Scientist: The target is a type II toxin-antitoxin system RelE/ParE family toxin from Pseudomonadota: MKPLVRHERADRDVLEAIEYYLQNAPEVTLAFIDSLEQTYHNIQRRPGAGSPRYAHELNLPGLRFWRCKRFPYMVFYVETTDQINIWRVLHGSRDIPAWLVDEA

The starting binder is a nanobody: QGQLVESGGGLVQPGGSLRLSCADAGDTSGVIFMAWYRQAPGKERELVARISKKGNTNYADFVKGRFTISRDNAKSTLYLQMNSLKPEDTAMYYCARFDLGTTTLLKSYWGQGTRVTVSA

Predicted complex (target, then binder):
Amino acid sequence: MKPLVRHERADRDVLEAIEYYLQNAPEVTLAFIDSLEQTYHNIQRRPGAGSPRYAHELNLPGLRFWRCKRFPYMVFYVETTDQINIWRVLHGSRDIPAWLVDEA
Amino acid sequence: QGQLVESGGGLVQPGGSLRLSCADAGDTSGVIFMAWYRQAPGKERELVARISKKGNTNYADFVKGRFTISRDNAKSTLYLQMNSLKPEDTAMYYCARFDLGTTTLLKSYWGQGTRVTVSA
């Protein structure tokens, strides 16, 4: 399996999501973290199985995403020859094109 | 790194107060949240309170209103102010810290605990 590398921006997205659950539904926060961890493992094991839905629209060849189980978050990533890069972790209700091009 | 040291436990009468402290000597840059848990003899460890890096707090239903969690970031110290103590609060109290891990997404650190006994 290729190494999975998390971008700083994706880690910030995760921290914001965790803060959201701590404020709004604290009882599910650990389950969310577990679901996200499993999603990263699925991506690492089968990077080609994620959806390429936004790649063409945004002119980002190789962009894929994988949805978290039980939580409305999507993990966006790109596989290169040497590694898998986790770019963003975004809530599915967001305007995905706008949020993917948003700078830090 | 994840060296947590609790203090402030002791014997107190019902209705009394204690303030627990948890000194965190490690680098706090990766902290997601910190928490107090407790474990009474013969029972499972249970959440008492947690506080996020941004200061959002959450309390177990049984302790809300009597206990207050807080954090002094300058001193790297987590506190639990416990008021109106009851015999059922008797337990070993543990400080826990949860970080964004490098190998796994979540990494936890736990202290050795401080004993609280509420007895007439």

Colleague: All structures and changes in binding here are computed predictions, unconfirmed by measurement.

Scientist: The first step is T102D/L106F, in the binder's CDR3. T102 grazes target R6, and L106 rests on target I33. What do you predict for target engagement?

Colleague: Probably weaker engagement. No reliable pose emerges, so contacts cannot explain the loss or assign it to either substitution. The starting design remains the parent, the best so far and the basis for the next step.

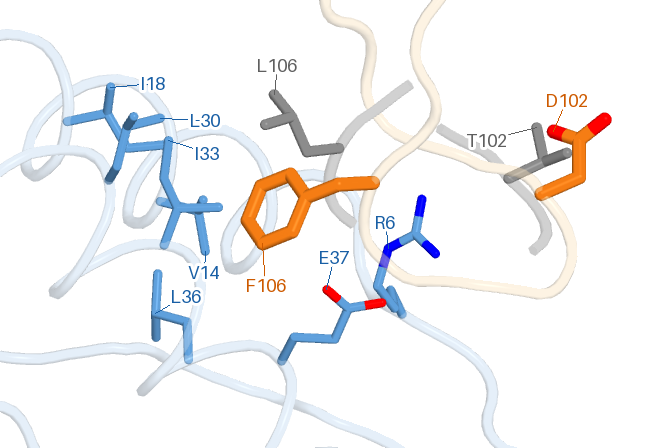
T102D/L106F near target R6, I33 and E37, with old side chains gray, new ones orange and target residues blue. The close-ups each come from a single predicted structure, whose polar contacts are dashed; the text follows the consensus of the predictions, so the two can differ.

Scientist: In CDR2, N56 hydrogen-bonds to target E19. How would you characterise the effect of N56T?

Colleague: Very favourable: predicted binding improves greatly, and this becomes the parent. T56 keeps the hydrogen bond and also packs against target L22 and Q23, probably because threonine offers both a hydroxyl and a methyl group. Elsewhere, binder L105 gains packing with target E37, while binder F33 eases off target L22.

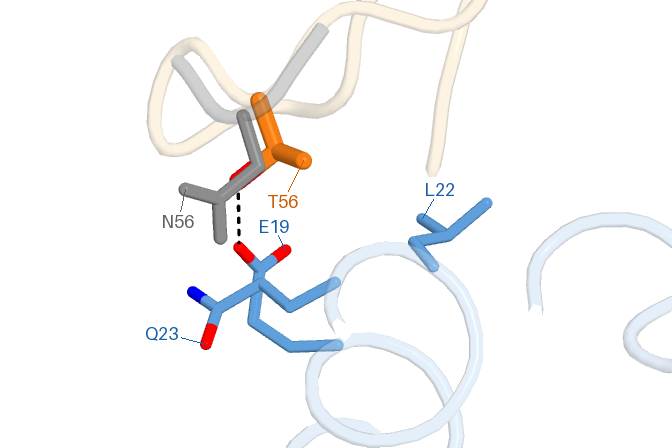
N56T beside target E19, L22 and Q23.

Scientist: Binder L106 lies against target I33. Would L106I strengthen the grip?

Colleague: No, it is predicted to weaken it. Isoleucine still meets I33, so the contacts leave this unexplained. Branching nearer the backbone may fit less comfortably.

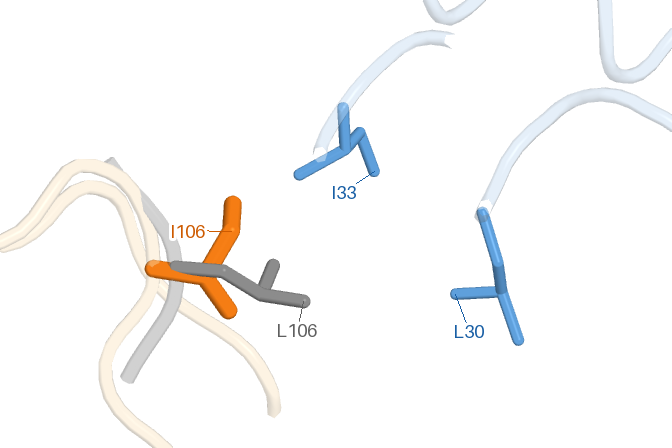
L106I beside target L30 and I33.

Scientist: T56 contacts target E19, L22 and Q23. L105 packs against target R6, L36, E37 and Y40, with a backbone hydrogen bond to E37. Predict the consequence of T56Y/L105E.

Colleague: Probably much weaker engagement, with no dependable pose. Tyrosine may be too bulky, and glutamate would bring negative charge to a partly hydrophobic patch beside E37. Either could be responsible.

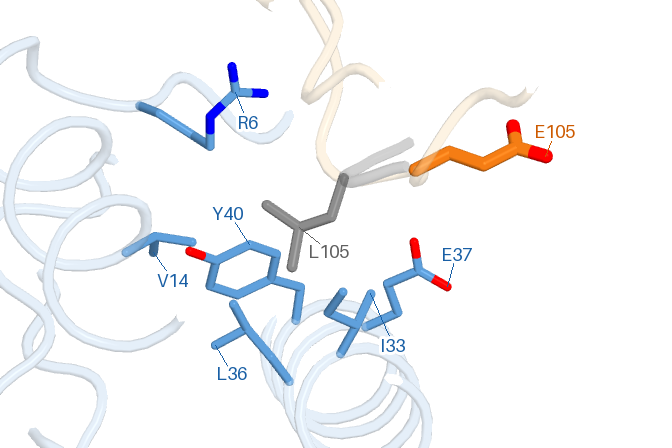
L105E among target R6, L36, E37 and Y40.

Scientist: Characterise T56V, which replaces the hydroxyl bonded to target E19 with a methyl.

Colleague: Unfavourable: modelled binding suffers. Valine keeps the packing against target L22 and Q23 but loses the hydrogen bond. Since the two side chains have nearly the same shape, that bond probably matters.

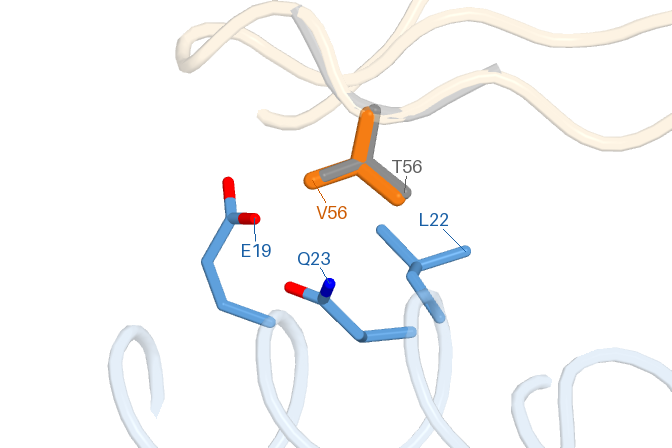
T56V beside target E19, L22 and Q23.

Scientist: In this parent, T56 bonds to target E19, and the backbone of T102 to target R6. Would T56R/T102E tighten the hold?

Colleague: No, the predicted hold is far weaker. The new charges look complementary to those partners, but there is no trustworthy pose to show either pair forming.

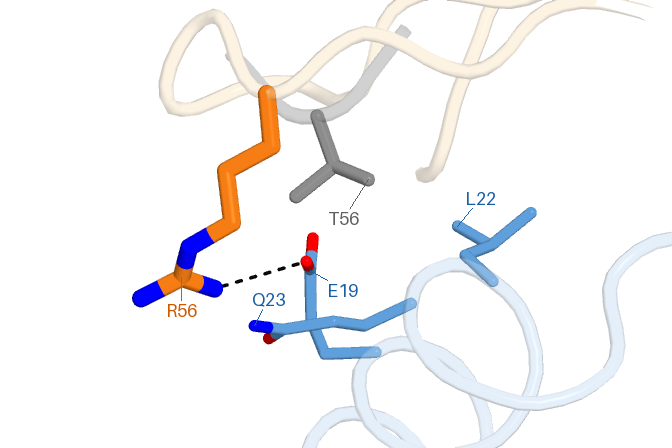
T56R near target E19, L22 and Q23.

Scientist: F33, in CDR1, only brushes target L22 and L30. What do you expect from F33M?

Colleague: Probably little change in engagement, so the parent stays. Methionine settles against L22, but one modest hydrophobic contact seems about as useful as another.

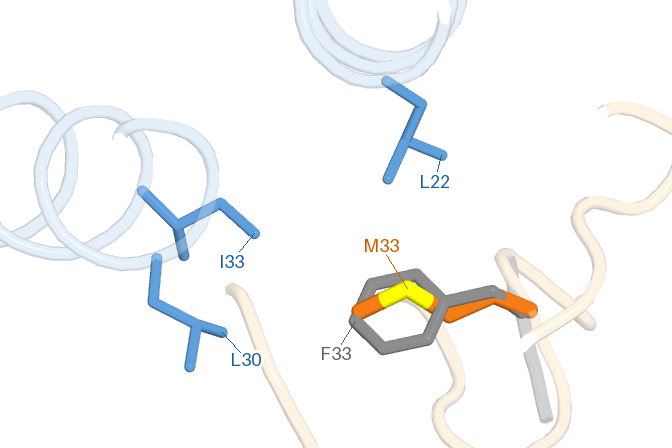
F33M near target L22, L30 and I33.

Scientist: Binder K54 leans on target E19, and binder L100 on target D11 and L15. Characterise K54G/L100F.

Colleague: Very unfavourable: computed binding falls sharply, and the binder cannot be placed with confidence. Glycine removes a positive side chain near E19 and may loosen CDR2, but this step does not separate the substitutions.

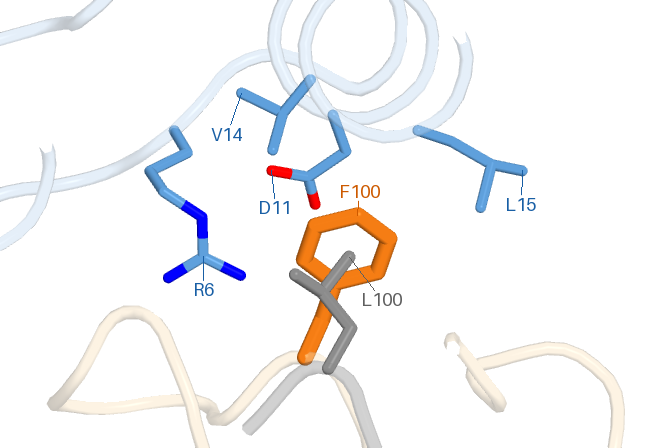
L100F near target R6, D11, V14 and L15.

Scientist: R50, in CDR2, touches target L22 and hydrogen-bonds to the backbone of target P26. Would R50H strengthen binding?

Colleague: No, it is expected to weaken it greatly, and no convincing pose appears. Histidine may be too short for that bond and too polar to compensate through packing.

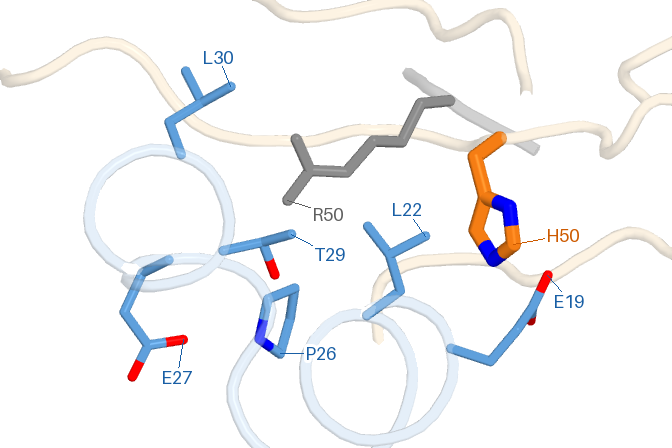
R50H near target L22, P26 and T29.

Scientist: Predict the consequence of T56R alone, where threonine meets target E19, L22 and Q23.

Colleague: Probably much weaker engagement, again without a reliable pose. Arginine therefore does harm even without T102E. This spot probably lacks room for it, despite the nearby negative charge.

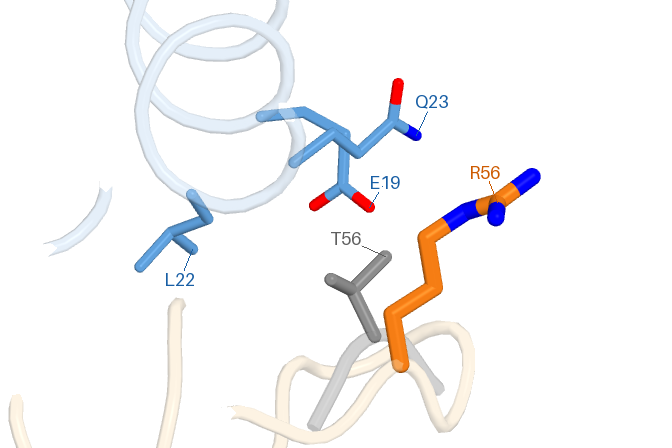
T56R alone beside target E19, L22 and Q23.

Scientist: Binder N58 bonds to the backbone of target L22 and rests on target P26, while R50 does the reverse. Characterise R50M/N58H.

Colleague: Very unfavourable: predicted binding suffers badly. M50 only skims L22 and P26, and H58 lies against target P26 and E27. Both hydrogen bonds disappear, which probably outweighs the new packing of binder F33 against target L30 and I33.

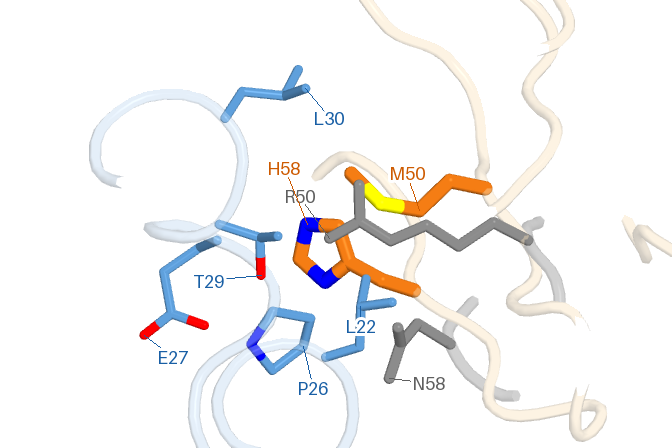
R50M/N58H near target L22, P26 and E27.

Scientist: T56 bonds to target E19, and L105 nestles among target R6, L36, E37 and Y40. Would T56D/L105G improve the grip?

Colleague: No, the modelled grip is far weaker, and the pose is uncertain. Aspartate could repel E19, while glycine removes the whole leucine side chain. Their shares of the loss are unknown.

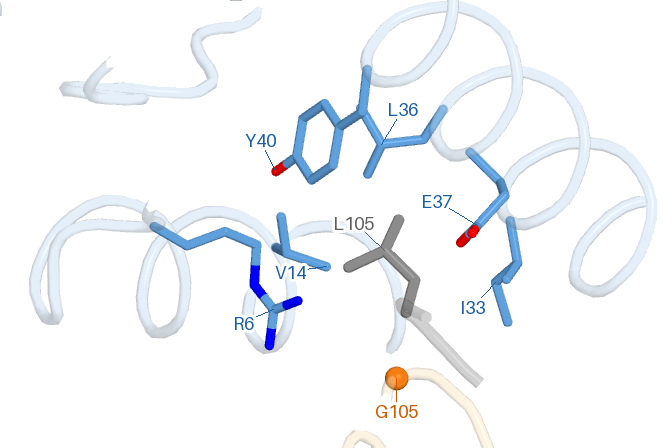
L105G laid onto the parent's pose, near target R6, L36, E37 and Y40.

Scientist: T57, in CDR2, has no lasting target contact, and T104, in CDR3, grazes target R6 and E37. What do you predict for T57I/T104R?

Colleague: Probably stronger engagement, and both substitutions pass into the new parent. R104 packs against E37, while I57 still has no steady partner. A positive charge beside that glutamate is a plausible reason, though I57 could help indirectly.

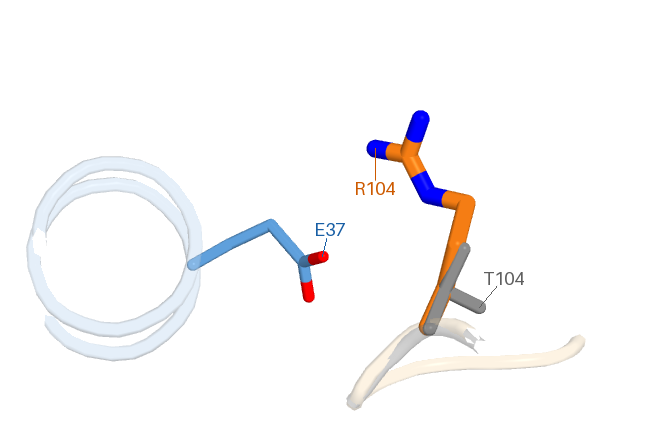
T104R beside target E37.

Scientist: F33 lightly touches target L22 and L30, and R50 contacts L22 and bonds to the target's P26 backbone. Characterise F33W/R50V.

Colleague: Favourable: predicted binding improves, making this the parent. W33 spreads over target I18, L22, T29 and L30, while V50 gives up the hydrogen bond and packs against L22 and P26. Binder L47 now reaches P26, binder F98 reaches L30, and binder N58 adds a bond to the target's Q23 backbone, though binder L100 leaves target L15. Small, nonpolar valine may make room for tryptophan, but neither can be credited alone.

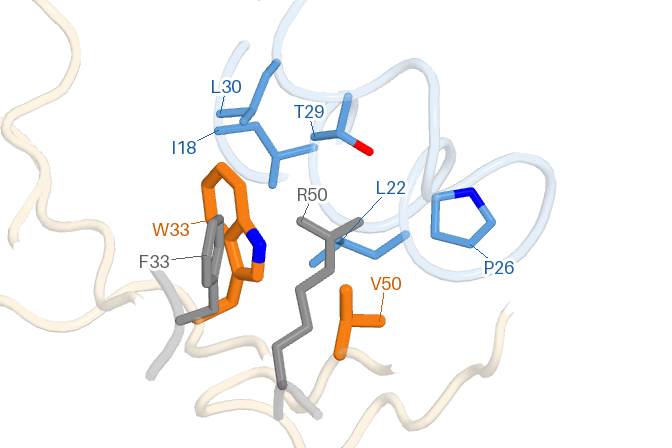
F33W/R50V among target I18, L22, P26, T29 and L30.

Scientist: Binder S52 hydrogen-bonds to target E19. N58 bonds to the target backbone at L22 and Q23 and touches P26. Would S52R/N58M strengthen the hold?

Colleague: No, it is predicted to weaken it greatly. R52 forms a salt bridge with E19 and packs against it and L22, but M58 merely rests on Q23. Binder V50 also loses P26, and binder K54 loses E19. The salt bridge apparently cannot repay the lost backbone bonds and packing.

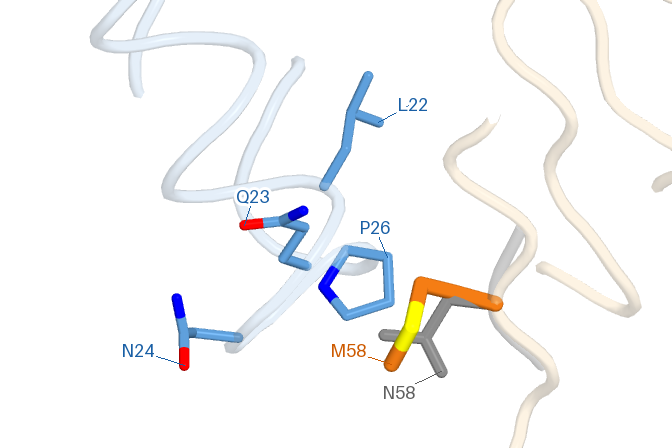
N58M near target L22, Q23, N24 and P26.

Scientist: W33 covers target I18, L22, T29 and L30, and L100 touches target D11. Predict the consequence of W33F/L100F.

Colleague: Probably no real change, so the parent stands. F33 keeps those contacts except L30, F100 touches both D11 and target L15, and binder R104 gains packing against target E37. Small gains and losses may cancel. Tolerance of L100F here casts suspicion on K54G earlier, although the parents differ.

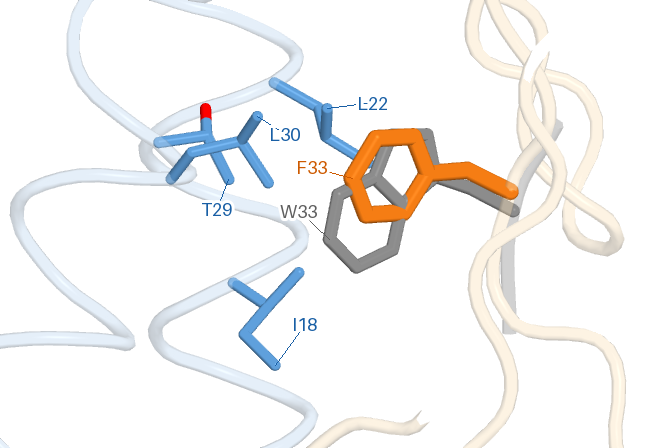
W33F among target I18, L22, T29 and L30.

Scientist: Characterise L100N, at that same contact with target D11.

Colleague: Neutral: computed binding is essentially unaltered, and the parent is kept. N100 only brushes target L15, and a backbone bond to target R6 shifts from binder G101 to T103. The loop seems able to adjust without the leucine.

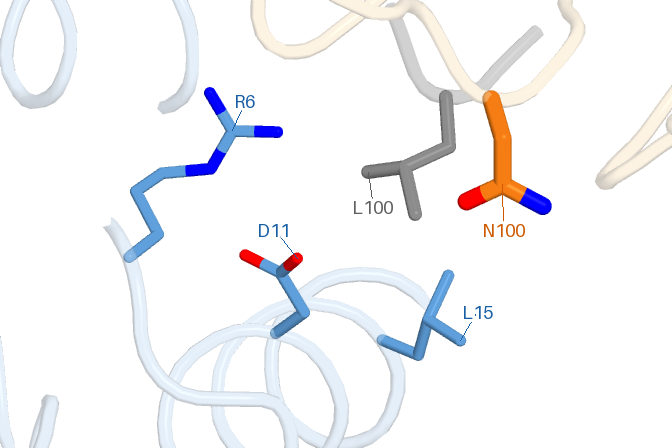
L100N near target R6, D11 and L15.

Scientist: Which design is best overall?

Colleague: The one carrying F33W/R50V/N56T/T57I/T104R, which has a confidently modelled interface and is predicted to bind far better than the start: QGQLVESGGGLVQPGGSLRLSCADAGDTSGVIWMAWYRQAPGKERELVAVISKKGTINYADFVKGRFTISRDNAKSTLYLQMNSLKPEDTAMYYCARFDLGTTRLLKSYWGQGTRVTVSA

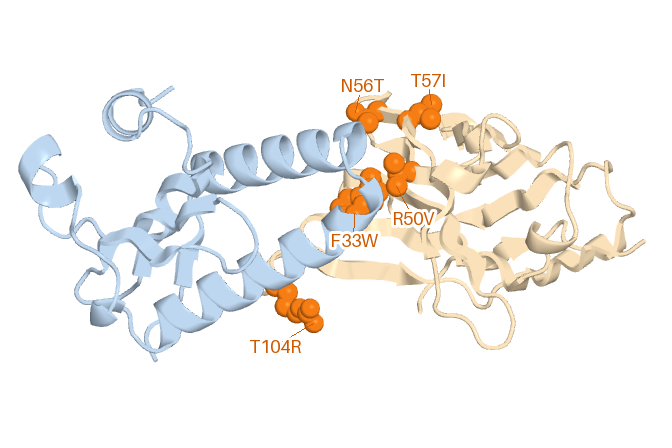
The whole final complex, target pale blue and binder pale orange, with side chains that differ from the start as orange spheres.

Scientist: What does this target want from a binder?

Colleague: The predictions favour hydrophobic cover over the target surface from I18 to L30, supplied by an aromatic residue at binder position 33 paired with valine at 50. Alongside, they favour compact polar side chains: binder S52 and T56 for target E19, and binder N58 for the target backbone. The evidence is clearest for T56, which both bonds and packs.

In CDR3, they favour keeping leucines at 105 and 106 against the target helix bearing I33, L36 and Y40. Binder R104, introduced together with I57, forms a salt bridge with target E37 in the final model. Position 100 looks more forgiving.

They argue against bulk or charge at binder position 56, histidine at 50 and isoleucine at 106. Replacing binder S52, K54, N58 or L105, or making 102 acidic, also looks risky, though that evidence comes only from paired substitutions.